Mutating a helical minibinder against the tail fibre assembly protein gpK

The site on this target, a lambda gpK virus tail fibre assembly protein from an unclassified Enterobacter, poses a problem of mixed chemistry. Its helices expose methionine, leucine and isoleucine among acids and glutamines, so a binder has to cover nonpolar surface while leaving the polar groups either partnered or in water. All structures and binding effects described here are computed predictions, not experimental measurements.

Target sequence: MRIYYSATSGGFYPDFLKDNYNNVGGGWPADAVEITQRWYEYLLNAQAEGQIIVPNEYGQPVLADAALPTHDDLLRAAEQKRQKFIDDAMQSIGVIQLKQMNGRKISDDEAVKVNAVLDCIERLEALDLSAAPDIEWPEVPGNVA

Starting binder, 78 residues: SEDEEEQLAFEAQMGLSPEEAVVENRYRSLVAWVATLKARRRAERDGDEEGLRRANRDSLRAFRRYERAVRRAERAAQ

Predicted structure:
Amino acid sequence: MRIYYSATSGGFYPDFLKDNYNNVGGGWPADAVEITQRWYEYLLNAQAEGQIIVPNEYGQPVLADAALPTHDDLLRAAEQKRQKFIDDAMQSIGVIQLKQMNGRKISDDEAVKVNAVLDCIERLEALDLSAAPDIEWPEVPGNVA
Amino acid sequence: SEDEEEQLAFEAQMGLSPEEAVVENRYRSLVAWVATLKARRRAERDGDEEGLRRANRDSLRAFRRYERAVRRAERAAQ
Repeated sequence: MRIYYSATSGGFYPDFLKDNYNNVGGGWPADAVEITQRWYEYLLNAQAEGQIIVPNEYGQPVLADAALPTHDDLLRAAEQKRQKFIDDAMQSIGVIQLKQMNGRKISDDEAVKVNAVLDCIERLEALDLSAAPDIEWPEVPGNVA
Repeated sequence: SEDEEEQLAFEAQMGLSPEEAVVENRYRSLVAWVATLKARRRAERDGDEEGLRRANRDSLRAFRRYERAVRRAERAAQ
């Protein structure tokens, strides 16, 4: 069985289906390049293991590693993580904040926790996120239950 | 409200997409609420009783704005 690859569609086309593509619409790709069945099976096995199949400059299917995140992708992920850490830290003192907003006294232990949260947030705000992925994330005062 | 109109005007001036605007508004409101807690800590450290009362009032207002920002984000996610 002969196998064809289209760089344009990214698809593989067995030769016995060629008449079906021409007869029922959806044409046979004009850029189809023949490959061996052994090469086809090799590509599929590698794809199952996490590699991707891409065209080379001749339109032939070859393997490549999955695309790496760009620096912009890493920066956006770091910003989202910082936002989540600040949000989690504030949630950890939500009940204490309700007490303070309503003029109720808080314990010394509660006051220590509020200050620890604010210290953590100040460390988070001081991070240089442009250094992603090499960021030393502070430990966020826990939502321990 | 005037707060919502001000935020929408800021978002339009900055050219934010609807999705970007929701994320930006939630984050900015959280930061504003944190700032009131920092002001409370300073007032406590300085023994500033009037400053403490002011910081608590500001914190309640900032918390309400944060709640509205969260609800806006929840509606956008539906």

In the starting model, the binder's second helix lays Leu30, Trp33, Val34 and Leu37 around target Met90, while binder Arg26, Lys38 and Arg41 pair with nearby acids. The third helix covers target Met101. Each trial mutates the running best, which at first is this design.

Trial 1 combines p.Arg40Val and p.Phe63Glu, and is predicted to reduce affinity. Binder Arg40 had hydrogen bonded to target Gln97 and Gln100, and binder Phe63 had rested on target Met101. Valine cannot make those bonds, and glutamate replaces a ring with a charge, but the variant has no reliable modelled placement and the two effects cannot be separated. Neither mutation is kept.

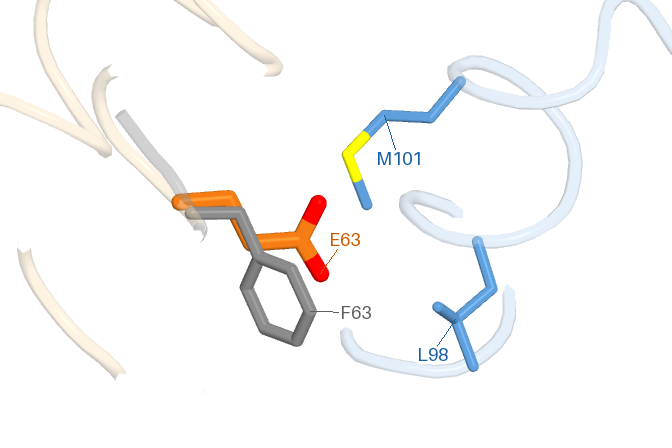
Binder p.Phe63Glu, laid onto the earlier pose, with the old side chain gray, the new one orange, and target Leu98 and Met101 blue. Throughout, dashed lines are the polar contacts of just the one model drawn; the discussion ignores those that don't recur across predictions.

Trial 2 pairs p.Arg26Glu with p.Val34Leu, and the modelled hold is about as firm as that of the running best. The salt bridge to target Asp87 gives way to two neighbouring negative charges, while leucine keeps valine's contacts with target Met90 and Ile121. Both changes may be tolerated, or one may offset the other. The starting design stays.

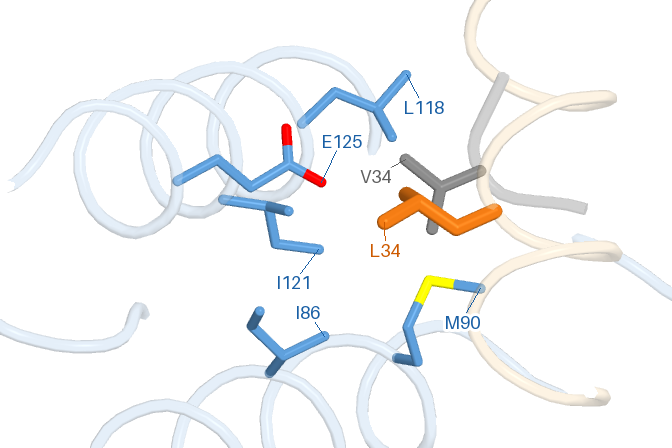
Binder p.Val34Leu among target Ile86, Met90, Leu118 and Ile121.

Trial 3, p.Tyr27Arg, is computed to be far better than the running best. Both side chains lie against target Gln83, and binder Trp33 gains a contact with target Met101. A positive charge may suit this acidic surface, though no new salt bridge appears and the contacts hardly explain so large a gain. The mutation is carried forward.

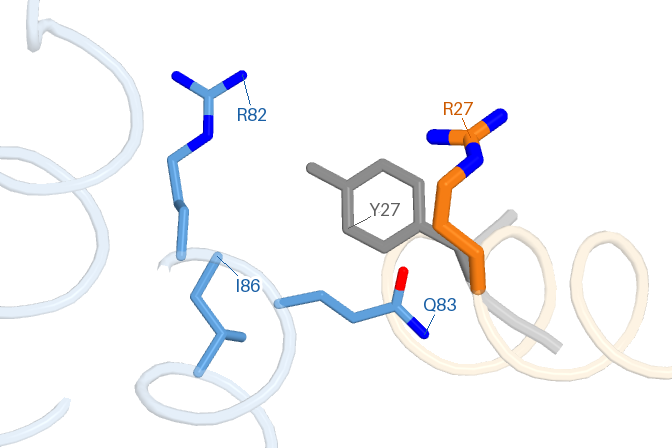
Binder p.Tyr27Arg beside target Arg82, Gln83 and Ile86.

Trial 4, p.Leu30Ile, is predicted to reduce affinity sharply. Leucine touches target Ile86, Asp87 and Met90, whereas isoleucine retains only Asp87. The two are equal in size, so shape is the likely cause: branching next to the backbone seems to keep isoleucine from reaching the nonpolar pair. Leucine stays.

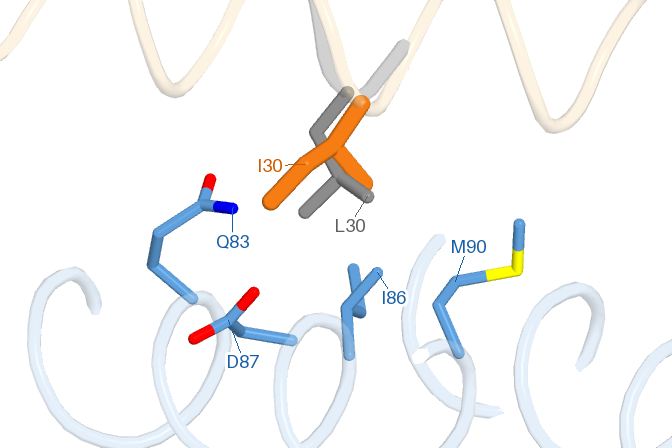
Binder p.Leu30Ile facing target Ile86, Asp87 and Met90.

Trial 5 makes p.Arg40Ser, and the expected hold is much looser. Arginine hydrogen bonds to target Gln97 and leans on Gln100, while serine, probably too short, makes no lasting contact. Binder Arg41 also loses its salt bridge to target Glu122, suggesting that the effect spreads to a neighbour. The mutation is dropped.

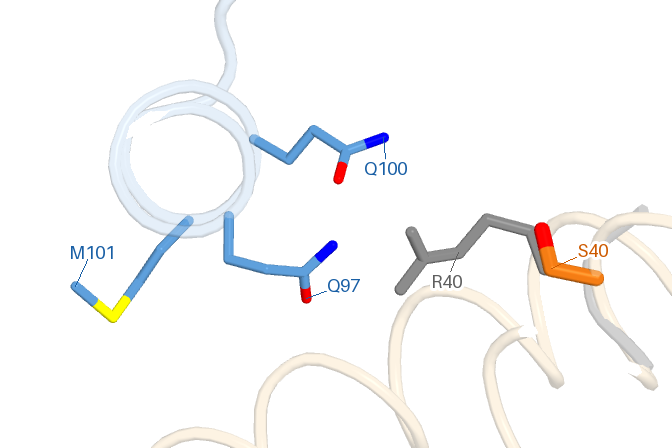
Binder p.Arg40Ser near target Gln97, Gln100 and Met101.

Trial 6, p.Val23His with p.Leu30Lys, comes out far worse in prediction. Binder Val23 had no persistent contact, but binder Leu30 sat against target Ile86 and Met90, where burying a charge would probably be costly. That remains an inference, since two positions change and the variant cannot be placed with confidence. Both are discarded.

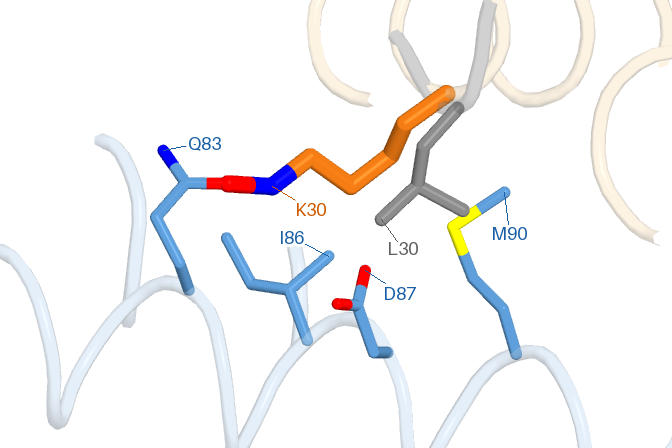
Binder p.Leu30Lys with target Gln83, Ile86, Asp87 and Met90.

Trial 7 joins p.Leu30Asp and p.Val34Arg, and predicted affinity falls steeply. The original pair covers target Ile86, Met90 and Ile121, and the variant yields no dependable pose. Two charged groups would presumably have to shed water over this nonpolar patch for little return, though neither can be blamed alone. The running best is unchanged.

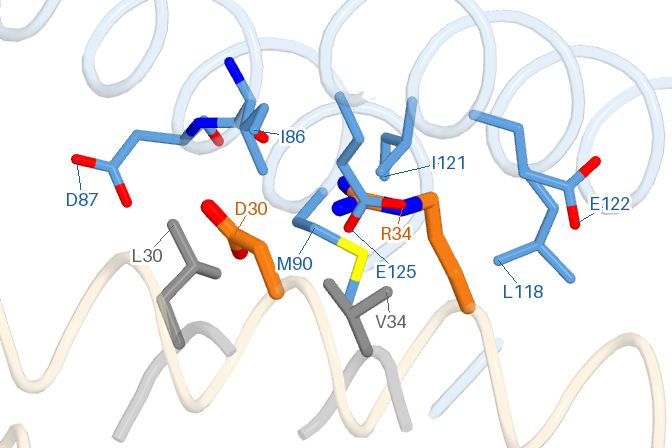
Binder p.Leu30Asp and p.Val34Arg, laid onto the earlier pose, near target Ile86, Met90 and Ile121.

Trial 8 brings p.Val23Ile and p.Arg41Ala, and the modelled grip is far looser. Binder position 23 still makes no stable contact. Binder Arg41 had lain on target Leu118 and bridged to Asp119 and Glu122, whereas alanine only grazes target Asn115. The binder shifts: its Val34 and Lys38 reach target Leu118, and that lysine pairs with target Asp119, but contacts with target Gln83, Asp87 and Gln97 are lost elsewhere. The missing arginine is the likelier cause, and neither mutation is kept.

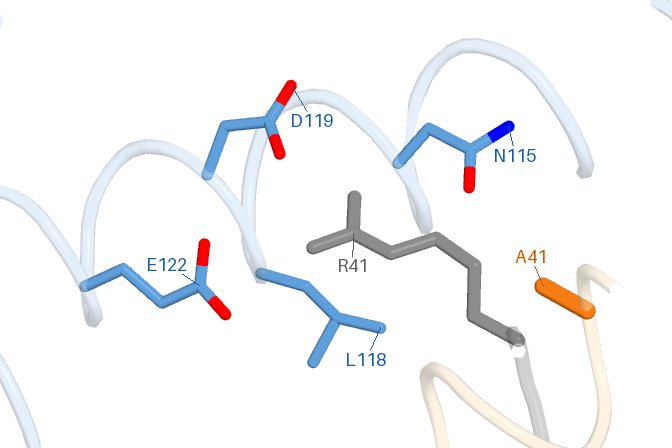
Binder p.Arg41Ala opposite target Asn115, Leu118, Asp119 and Glu122.

Trial 9, p.Arg27Asn, is computed to be better than the running best. Asparagine keeps the contact with target Gln83, while binder Trp33 leaves target Met101. Apparently neither that tryptophan contact nor a positive charge here is needed. A compact amide may suit the neighbouring glutamine, although the contacts do not show why. This variant becomes the running best.

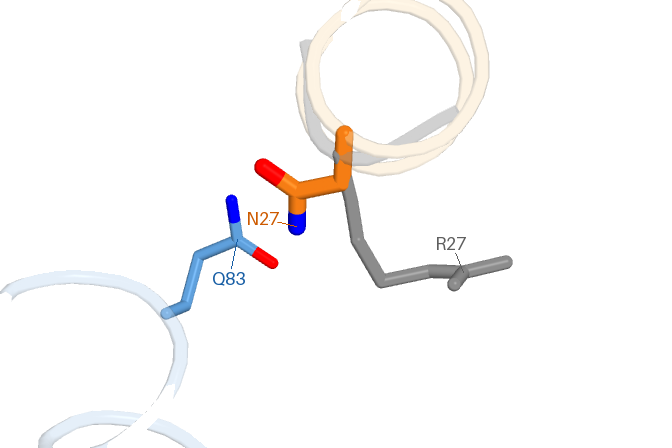
Binder p.Arg27Asn next to target Gln83.

Trial 10, p.Arg41Tyr, is predicted to be strongly affinity-reducing. Arginine offers a hydrocarbon stem to target Leu118 and a charged tip to Asp119 and Glu122. Tyrosine has bulk but no charge, and the variant finds no convincing placement. Together with the alanine variant, this suggests a need for both reach and positive charge. Arginine stays.

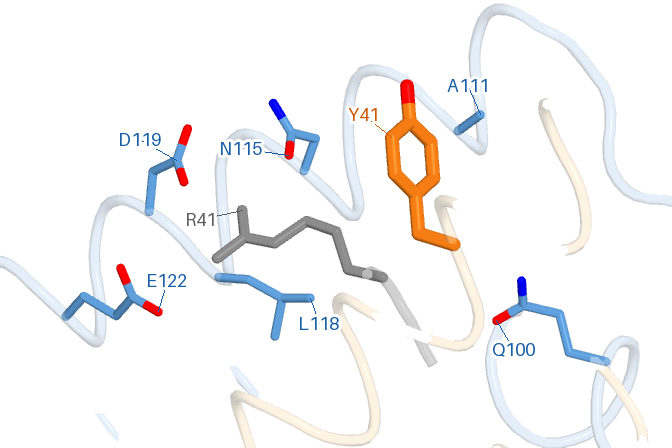
Binder p.Arg41Tyr near target Asn115, Leu118, Asp119 and Glu122.

Trial 11 makes p.Arg26Gly, and the expected hold is looser. The salt bridge to target Asp87 disappears. Binder Tyr66 gains hydrogen bonds to target Asp87 and Gln91, and binder Trp33 regains target Met101, without making up the difference. Since glutamate here was tolerated alongside p.Val34Leu, glycine's tendency to destabilise helices may matter more than the lost charge. It is not kept.

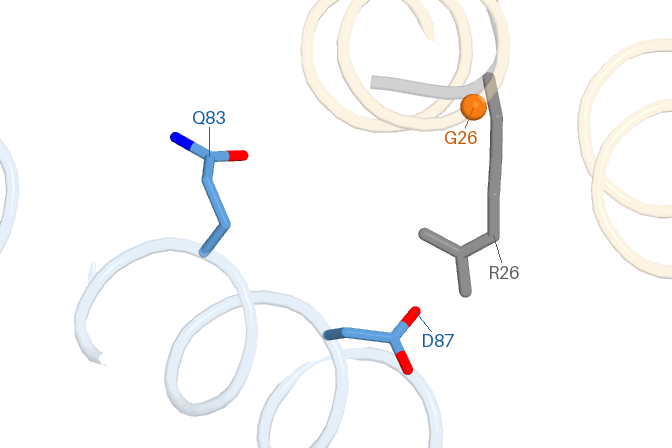
Binder p.Arg26Gly beside target Gln83 and Asp87.

Trial 12, p.Gln7Asp with p.Leu60Glu, is modelled as worse than the running best. Binder position 7, in the first helix, has no regular target contact in either form. In the third helix, leucine had rested on target Met101, which glutamate only brushes, so reduced nonpolar cover is a plausible cost. The pair is set aside.

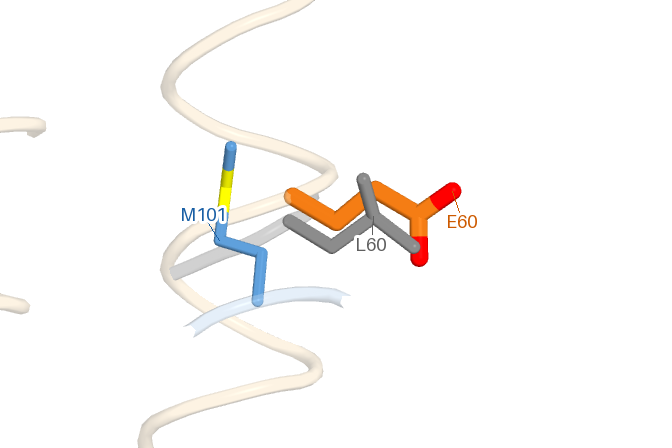
Binder p.Leu60Glu near target Met101.

Trial 13 makes p.Leu60Glu alone, and predicted affinity drops greatly. With leucine gone from beside target Met101, no trustworthy pose emerges. The glutamate is therefore unfavorable in this background, and the contacts do not explain why the loss was milder with p.Gln7Asp. The running best stands.

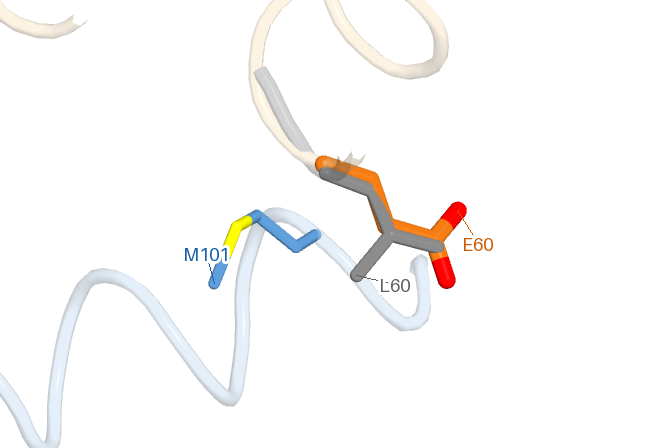
Binder p.Leu60Glu, laid onto the earlier pose, beside target Met101.

Trial 14 combines p.Met14Gln and p.Asn27Arg, and the computed hold is looser. Binder position 14 makes no consistent contact, and arginine again lies on target Gln83. The hydrogen bond to target Gln97 passes from binder Arg40 to Trp33, and binder Tyr66 bonds to target Asp87. The result agrees with the earlier preference for asparagine, though p.Met14Gln may contribute. Neither is retained.

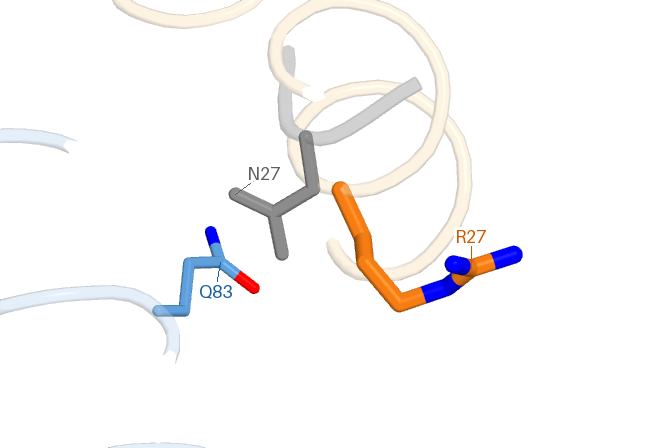
Binder p.Asn27Arg next to target Gln83.

Trial 15, p.Leu60Glu with p.Glu67Gln, is predicted to be better than the running best. Glutamate now lies against target Met101 as leucine did, while binder position 67 has no lasting contact before or after. Binder Trp33 and Ser59 gain hydrogen bonds to target Gln97, and binder Phe63 settles onto target Gly94. In exchange, binder Leu37 leaves target Gln97, and binder Arg40 loses its bond to that glutamine and its packing against target Gln100.

Only p.Glu67Gln separates this variant from trial 13, so it accounts for the turnaround. Binder positions 60 and 67 lie two turns apart on one helical face, and removing one acid may relieve repulsion with the other. Whether glutamate itself improves on leucine here is untested. Both mutations are carried forward.

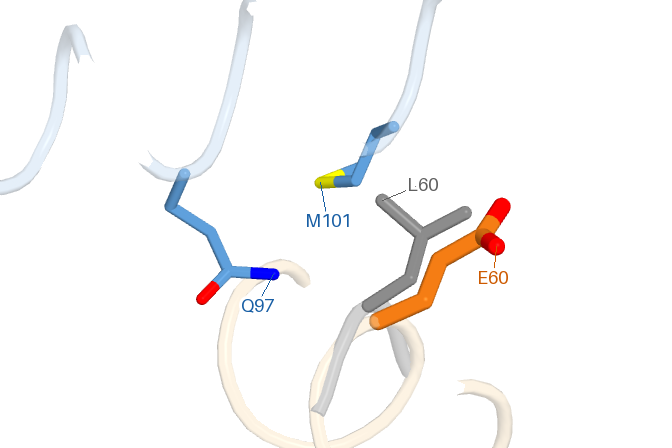
Binder p.Leu60Glu, with the old binder laid onto the new pose, near target Gln97 and Met101.

Trial 16 pairs p.Glu60Val with p.Phe63Val, and is expected to reduce affinity greatly. The phenylalanine spanned target Gly94, Gln97 and Met101. Its replacement reaches only the methionine, which binder Val60 scarcely meets. Binder Leu37 regains target Gln97, but the hydrogen bonds from binder Trp33 and Ser59 vanish, as does the contact of binder Arg64 with target Met101. Two short side chains with poor helix propensity probably unsettle this region, in unknown shares. Both are dropped.

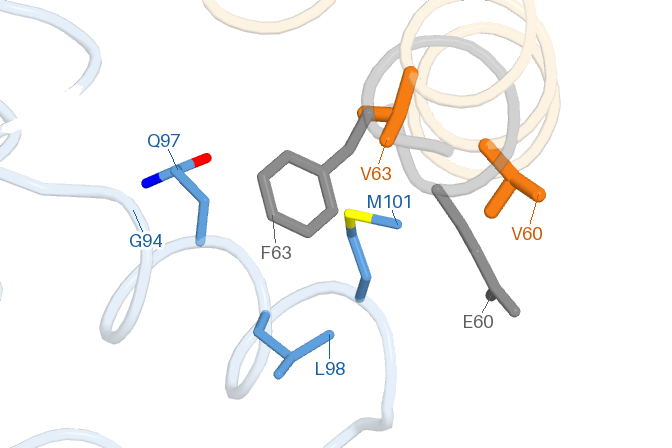
Binder p.Glu60Val and p.Phe63Val facing target Gly94, Gln97, Leu98 and Met101.

Trial 17 makes p.Glu20Arg, and the modelled hold is neither clearly firmer nor looser. Neither side chain, early in the binder's second helix, engages the target steadily, which may be why a charge reversal matters so little. The mutation is not adopted.

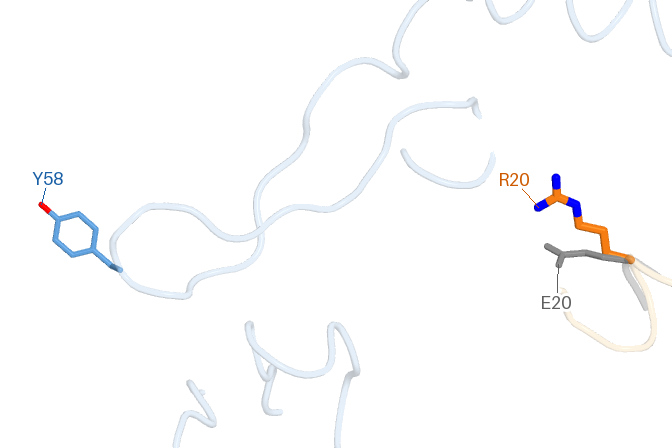
Binder p.Glu20Arg shown with target Tyr58.

The best design overall comes from trial 15 and differs from the start by p.Tyr27Asn, p.Leu60Glu and p.Glu67Gln. It is predicted to bind far better than the starting design, with a confidently modelled interface.

Final binder: SEDEEEQLAFEAQMGLSPEEAVVENRNRSLVAWVATLKARRRAERDGDEEGLRRANRDSERAFRRYQRAVRRAERAAQ

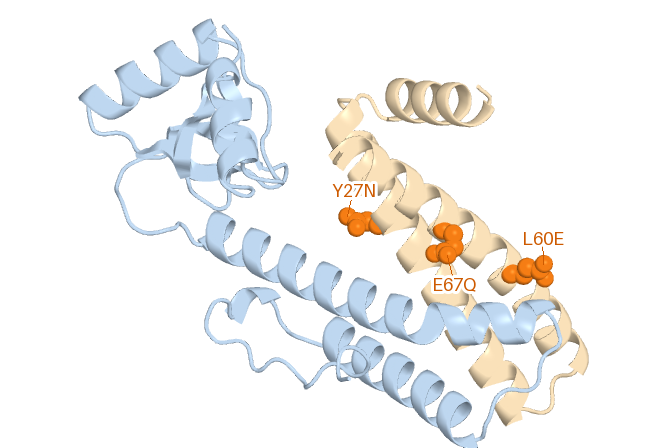
The final complex, with the target pale blue, the binder pale orange, and side chains that differ from the start as orange spheres.

The predictions favor a nonpolar core of binder Leu30, Trp33, Val34 and Leu37 around target Met90, extending to Ile86, Leu118 and Ile121, with leucine's particular shape at binder position 30. Long basic side chains border it: binder Arg41 for target Asp119 and Glu122, and binder Arg40 for target Gln100. Binder Arg26 and Lys38 pair with target Asp87 and Glu125, though the need for those charges is not established. Against target Gln83, binder position 27 does best with asparagine, then arginine, then tyrosine.

On the binder's third helix, the models favor Phe63 over target Gly94 and Met101, with binder Ser59 and Tyr66 supplying hydrogen bonds. They accept binder Glu60 when Gln67 accompanies it. They argue against charges in the nonpolar core, shortening the binder's Arg40 or replacing its Arg41, glycine at its position 26, paired valines at 60 and 63, and acids at both 60 and 67.